The starting design is a nanobody modelled against CdiI, a ribonuclease toxin immunity protein from Ralstonia solanacearum.

Target sequence: MKGALKMDLFDAGGFRNDLDRIVKSFFNSIYDQGRFVWALKLLVKKQGCVINEDYCLFPDVEGAADPSFHFEGVMFGGPDGEVIVSEDQYDEYLNLACERYIGLCPNDFRDVGEILKGKLV

Starting nanobody: QVQLVESGGGMVQPGGSLRLSCAASGFTFSEYFMSWVRRAPGKGPEWVSTIRPDASITNYADSVKGRFTISRDNAKNTLYLQMNSLKPEDTALYYCAAYDASINKEHWGQGTQVTVSS

All structures and binding effects here are computed, not observed. Numbering runs sequentially along each chain rather than following an antibody scheme.

In CDR1, Glu31 pairs with target Arg35, and Phe33 rests on a hydrophobic patch of target Tyr55, Leu57 and Phe69. CDR2 faces the target's acidic Glu53, Asp66 and Glu82, while CDR3 reaches the target loops around Gly48 and from Asp60 to Ala65. From the framework, Trp47 lies against target Ala65 through Pro67, and Asn74 hydrogen-bonds to target Glu53. Each variant is built on and compared with the parent, the best design up to that point.

## D54S

Asp54 in CDR2 touches target Pro79 and sits close to the like charge of target Glu53. Next to the starting design, the D54S variant is predicted to bind better, and it becomes the parent. Serine keeps both contacts, and binder Ser56 now also meets Pro79. Relief of repulsion between two carboxylates is the likely reason.

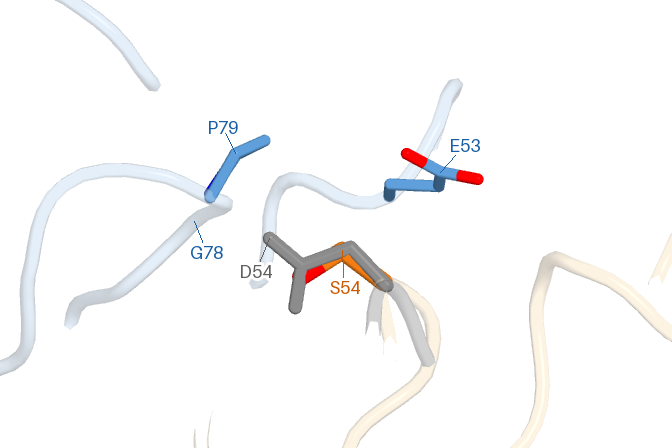
D54S, with the old side chain in gray, the new one in orange, and target Glu53, Gly78 and Pro79 in blue. The close-ups each come from a single predicted structure, whose polar contacts are dashed; the description keeps to bonds found in a majority of the models.

## N104R

Asn104 in CDR3 lies against target Asp60. In the model, N104R renders the binder stickier toward the target, and it is carried forward. Arginine keeps that contact, touches target Gln47 and hydrogen-bonds to the target backbone at Lys46 and Pro59. Its length probably brings donor groups to carbonyls that asparagine cannot reach.

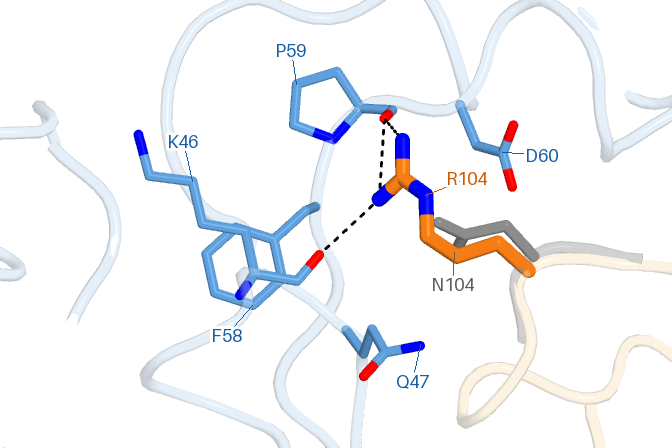
N104R beside target Lys46, Gln47, Pro59 and Asp60.

## E31G+R52L+N59H+R104T

Binder Glu31 and Arg52 form salt bridges with target Arg35 and Glu82, respectively. Asn59 in CDR2 grazes target Asp66 and Ser68, and binder Arg104 holds the target backbone. Applied to the parent, these mutations are predicted to strongly disfavor binding. No reliable placement of the binder emerges, so contacts cannot explain the result, though removing several polar anchors together is a plausible cause.

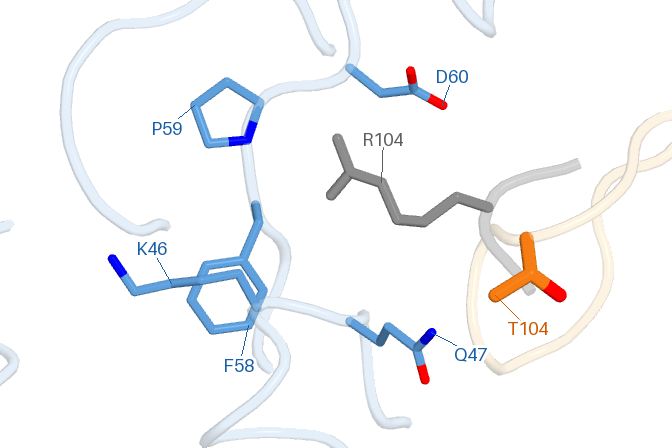
R104T with target Lys46, Pro59 and Asp60.

## R104Q

Binder Arg104 bonds to the backbone of target Lys46 and Pro59. Next to the parent, the R104Q variant is predicted to bind about equally well, so arginine stays. Glutamine bonds to the backbone of target Phe58 and Pro59 and still touches Asp60. Reach and hydrogen bonding therefore seem to matter more here than positive charge.

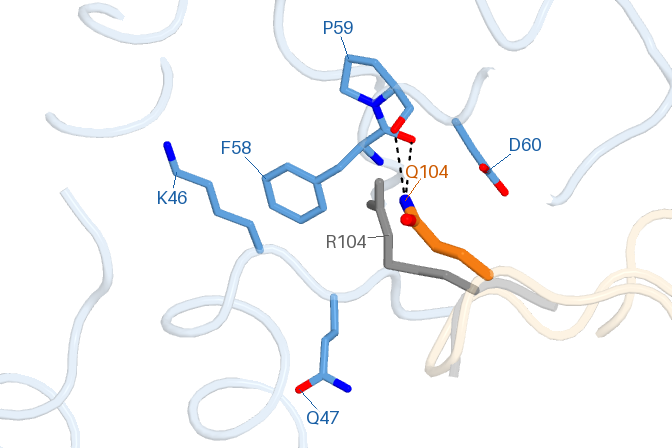
R104Q near target Phe58, Pro59 and Asp60.

## Y99R

Tyr99 in CDR3 hydrogen-bonds to target Asp60 and nestles against Gly63, Ala64 and Phe69. Y99R leaves the modelled binder less sticky. Arginine forms a salt bridge with Asp60 and keeps Phe69, but loses Gly63 and Ala64, while binder Arg104 loses its bond to target Pro59. An ion pair apparently cannot replace the fit of the ring.

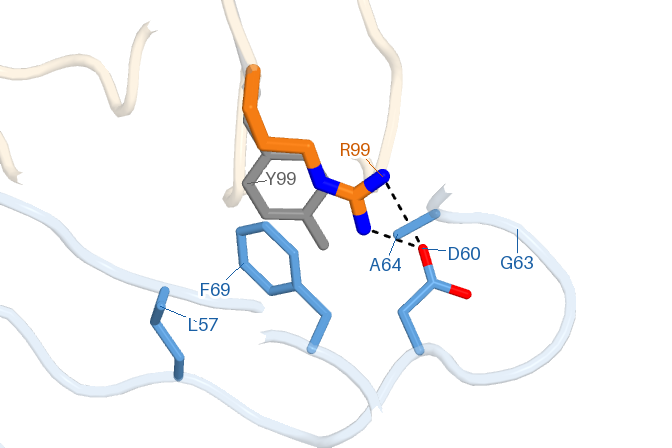
Y99R among target Asp60, Gly63, Ala64 and Phe69.

## S102A

Ser102 in CDR3 touches target Leu42 and bonds through its own backbone to target Gln47. S102A is computed to be roughly binding-neutral, and the parent stands. Alanine preserves both interactions, suggesting that the hydroxyl contributes little.

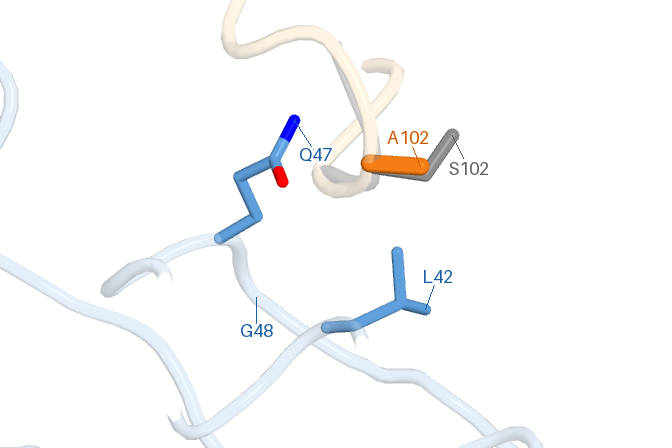
S102A beside target Leu42, Gln47 and Gly48.

## E106Q

Glu106 in CDR3 rests on target Ala64 and Ala65, bonding to the latter's backbone. The E106Q variant is expected to bind about as well as the parent and is not adopted. Glutamine makes the same contacts, so the charge appears dispensable.

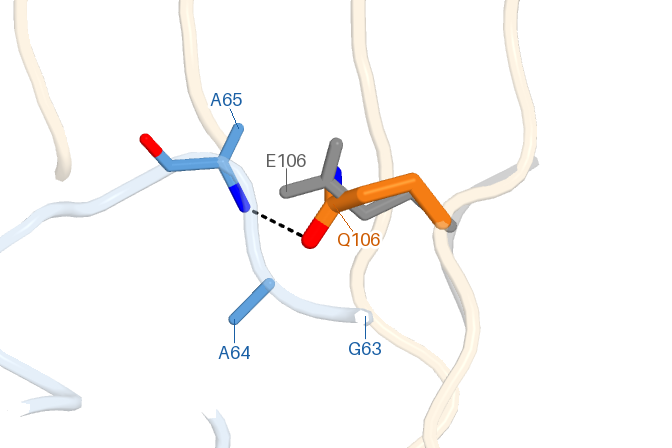
E106Q alongside target Gly63, Ala64 and Ala65.

## E31G+P53I+S54G+A101P

Binder Glu31 engages target Arg35 and Val50 through Asn52. Binder Pro53 and Ser54 together cover target Val50, Glu53, Tyr55 and Pro79, and binder Ala101 meets target Gly48. In the model, the combination makes the binder far less sticky. Both glycines nearly lose touch with the target, and isoleucine retains only Val50, although the backbone bond to Gly48 survives. Lost packing and altered loop flexibility may both contribute, but no mutation can be singled out.

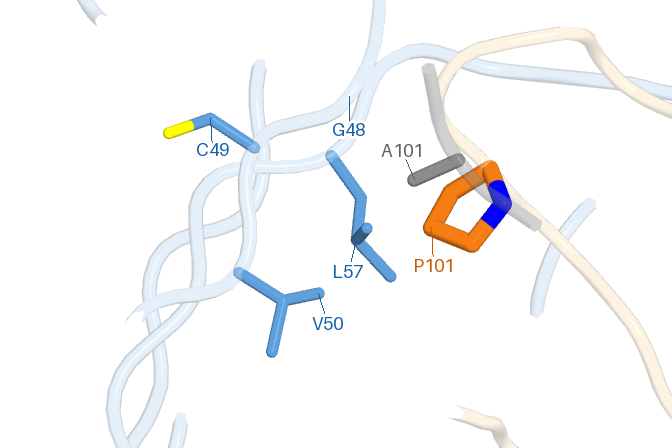
A101P with target Gly48, Val50 and Leu57.

## T50M

Thr50 in CDR2 hydrogen-bonds to target Asp66. Applied to the parent, T50M is predicted to disfavor binding heavily. Methionine reaches target Phe69 but offers Asp66 no hydrogen bond, and binder Glu106 loses its bond to target Ala65. A longer, nonpolar chain probably crowds the site while depriving the carboxylate of a partner.

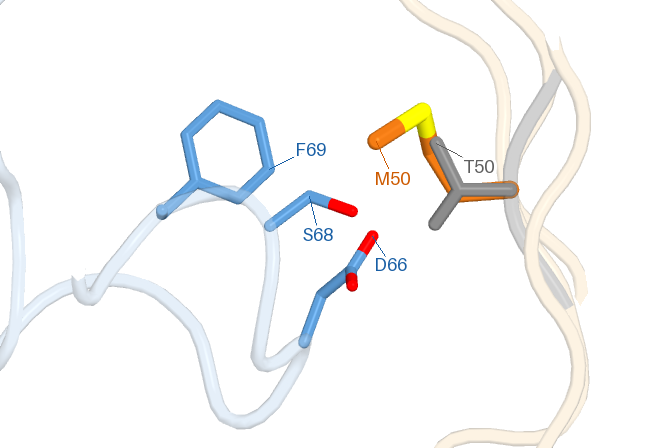
T50M near target Asp66, Ser68 and Phe69.

## Y99V

Binder Tyr99 spans target Asp60, Gly63, Ala64 and Phe69. Next to the parent, the Y99V variant is predicted to bind worse. Valine makes no lasting target contact, presumably because it is too short. Together with Y99R, this suggests the site prefers a ring that carries a hydrogen-bond donor.

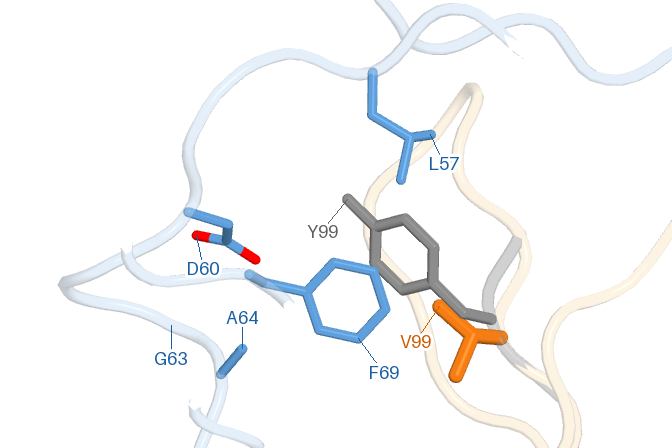
Y99V among target Asp60, Ala64 and Phe69.

## S30L+E31H+F33Y+Y99V

In CDR1, Ser30 skims target Asn52 and Glu53, Glu31 pairs with target Arg35, and Phe33 covers the hydrophobic patch. Binder Tyr99 bonds to target Asp60. Together, the mutations render the modelled binder much less sticky. Leucine settles against Asn52, but histidine and valine largely disengage, and the new tyrosine keeps only target Phe69. Y99V alone costs less, so the CDR1 changes probably add to the damage.

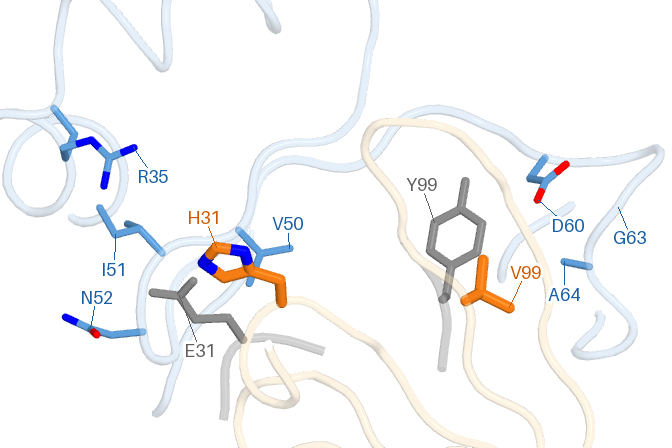
E31H and Y99V with target Arg35, Val50, Asn52 and Asp60.

## F33R

Binder Phe33 sits on target Tyr55, Leu57 and Phe69. F33R is computed to strongly disfavor binding. Arginine gains salt bridges to target Asp66 and Glu82 and a hydrogen bond to Ser68, but leaves Tyr55 and Leu57, and binder Glu31 parts from target Arg35. The new polar contacts, which compete with water, seem poor compensation for uncovering hydrophobic surface.

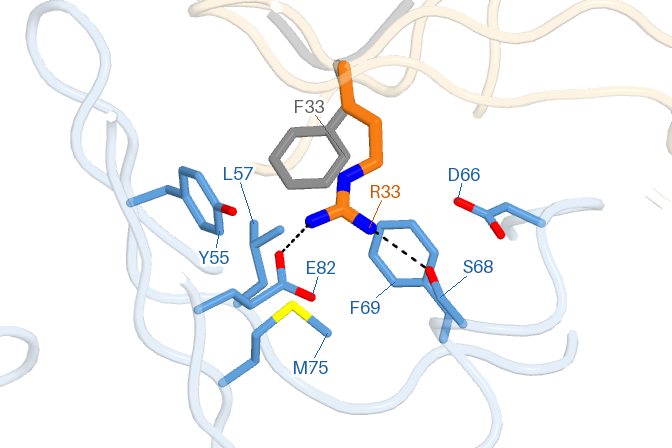
F33R amid target Tyr55, Leu57, Asp66, Phe69 and Glu82.

## S54F

Binder Ser54 touches target Glu53 and Pro79. The S54F variant is expected to bind worse than the parent. Phenylalanine touches the same residues, but binder Ser56 loses its contact with Pro79. The ring may displace this neighbor without finding a new partner.

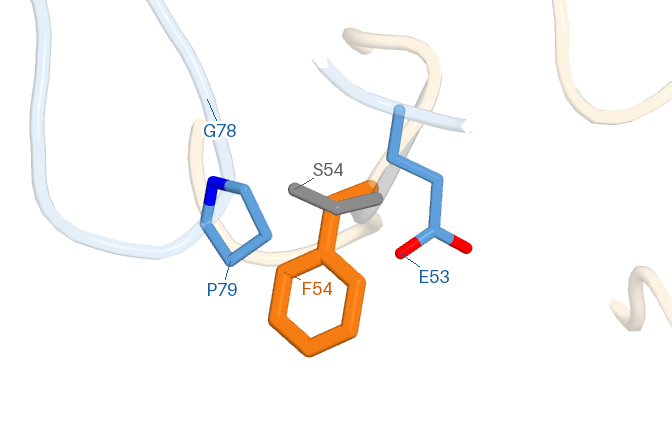
S54F beside target Glu53, Gly78 and Pro79.

## S30N+A55G+S102A+R104K

Binder Ser30 brushes target Asn52 and Glu53, and Ala55 in CDR2 has no stable contact. In CDR3, Ser102 meets target Leu42 and Gln47, and Arg104 bonds to the target backbone. In the model, this set makes the binder stickier, and it becomes the parent.

Asparagine now rests against target Glu53, while glycine stays out of contact. Alanine keeps serine's interactions, and lysine keeps the backbone bonds to target Lys46 and Pro59. The new contact or an easier CDR2 turn with glycine could explain the gain, but neither is isolated, and S102A alone makes little difference.

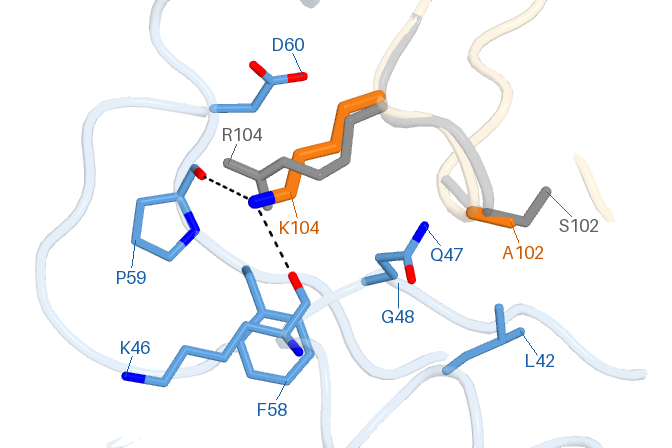
R104K and S102A with target Leu42, Lys46, Gln47, Pro59 and Asp60.

## A101Y

Ala101 in CDR3 lies against target Gly48, their backbones hydrogen-bonded. Applied to the new parent, A101Y is predicted to disfavor binding sharply. Tyrosine reaches target Val50 and Leu57, but the backbone bond disappears, and binder Asn30, Glu31 and Pro53 each lose a contact. The large ring probably props the two chains apart.

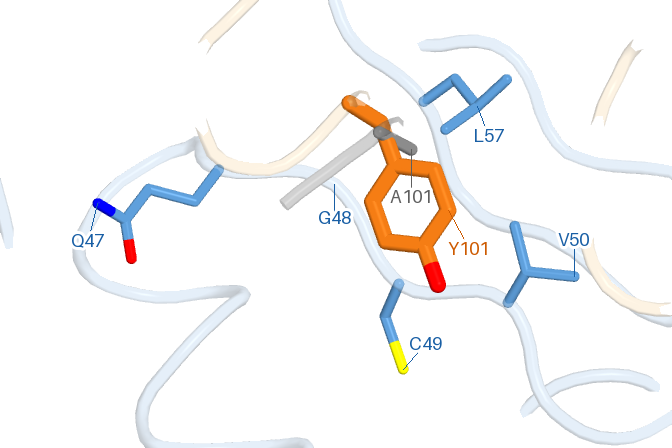
A101Y near target Gly48, Val50 and Leu57.

## S54V

Binder Ser54 still lies against target Glu53 and Pro79. Next to the parent, the S54V variant is computed to bind worse. Valine adds target Gly78, but CDR2 contacts shift, with binder Ser56 leaving Pro79 and binder Ile57 trading target Glu82 for Gly81. As with phenylalanine, nonpolar bulk seems to unsettle the loop.

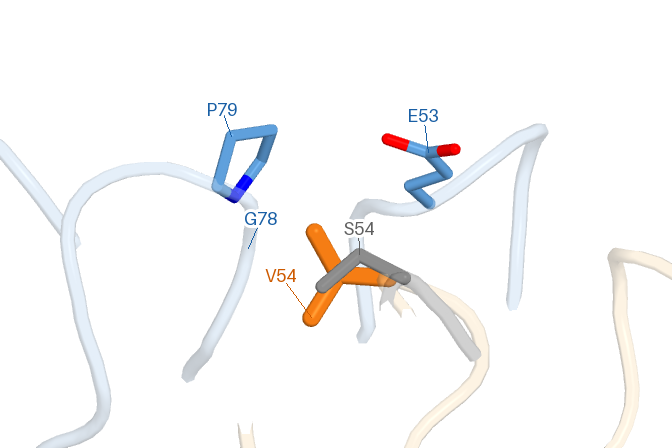
S54V beside target Glu53, Gly78 and Pro79.

## N30K

Asn30 in CDR1 touches target Glu53. N30K leaves the modelled binder about as sticky as before, so asparagine stays. Lysine instead hydrogen-bonds to target Asn52, while binder Glu31 loses its salt bridge to target Arg35. These changes may offset each other, or that bridge may be worth little.

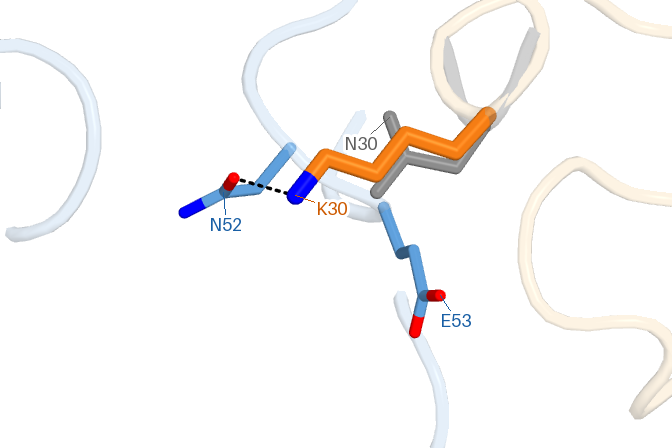
N30K next to target Asn52 and Glu53.

## T50H+R52Y+S54T+I57W

In CDR2, Thr50 bonds to target Asp66, Arg52 and Ile57 meet target Glu82, and Ser54 touches target Glu53 and Pro79. The combination is predicted to strongly disfavor binding. Histidine still bonds to Asp66, tyrosine replaces the Glu82 salt bridge with a hydrogen bond, and tryptophan adds target Gly81. Threonine loses Pro79, and binder Asn30, Glu31 and Pro53 shed contacts. Accumulated bulk may shift the binder, though individual effects cannot be separated.

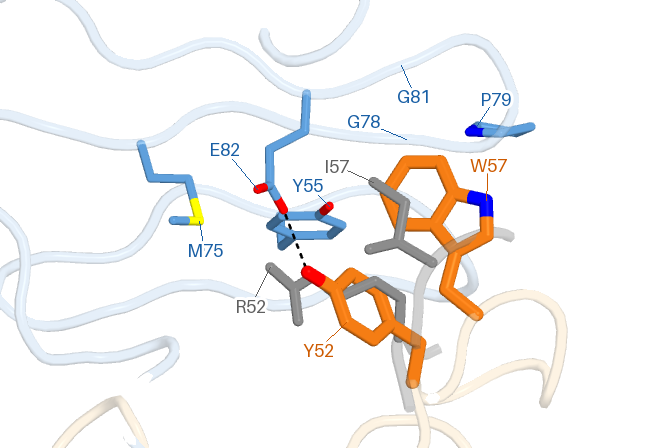
R52Y and I57W with target Tyr55, Gly81 and Glu82.

## N30K+F33N+S56L+K105Q

Binder Asn30 touches target Glu53, binder Phe33 covers the hydrophobic patch, and binder Ser56 meets target Pro79. Lys105 in CDR3 only grazes target Gly63. This variant is expected to bind worse than the parent. Lysine bonds to target Asn52, and leucine and glutamine keep their predecessors' contacts, but the new asparagine scarcely reaches the patch. Losing the ring is a likely cause, in line with F33R, although it is not isolated here.

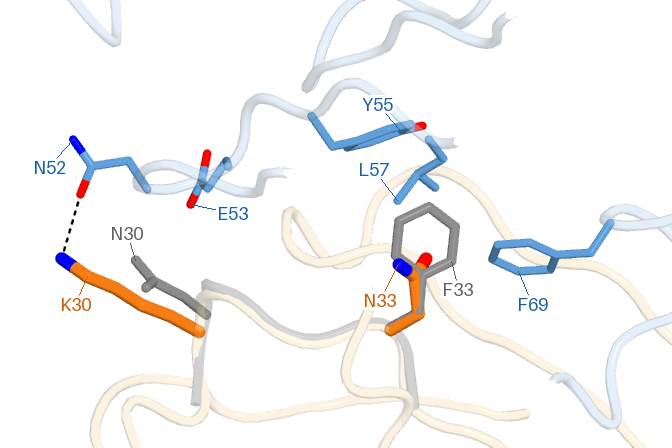
F33N and N30K with target Asn52, Glu53, Tyr55, Leu57 and Phe69.

## What the target asks of a binder

The best design is S30N+D54S+A55G+S102A+N104K relative to the start. It is predicted to bind far better than the starting nanobody, with a confidently modelled interface.

Final sequence: QVQLVESGGGMVQPGGSLRLSCAASGFTFNEYFMSWVRRAPGKGPEWVSTIRPSGSITNYADSVKGRFTISRDNAKNTLYLQMNSLKPEDTALYYCAAYDAAIKKEHWGQGTQVTVSS

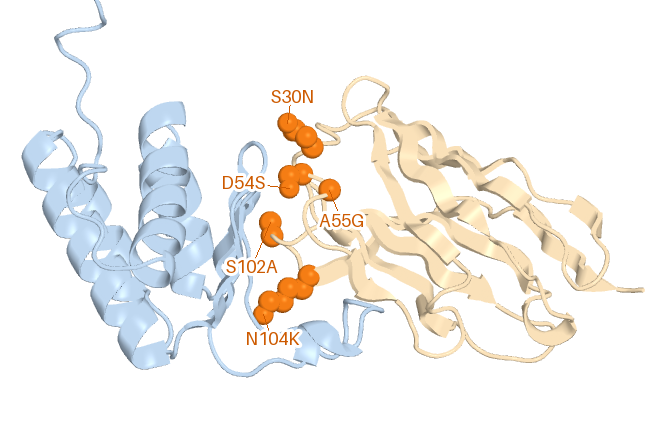
The final complex, with the target in pale blue, the binder in pale orange and side chains that differ from the start as orange spheres.

The predictions favor two aromatic anchors on the binder: Phe33 over target Tyr55, Leu57 and Phe69, and Tyr99 against target Asp60 and its loop. They favor small residues at Thr50, which bonds to target Asp66, at Ser54 beside target Glu53, and at Ala101, whose backbone pairs with target Gly48. Binder position 104 suits a long hydrogen-bond donor that reaches the target backbone around Pro59, such as arginine, glutamine or lysine.

Binder positions 30, 102 and 106 tolerate the single mutations tried. Binder Glu31, Arg52 and Pro53 seem worth keeping, although the evidence comes only from combined mutations. The predictions argue against an acid or nonpolar bulk at binder position 54, large side chains at 50 or 101, and trading either aromatic anchor for salt bridges, even on this acidic surface.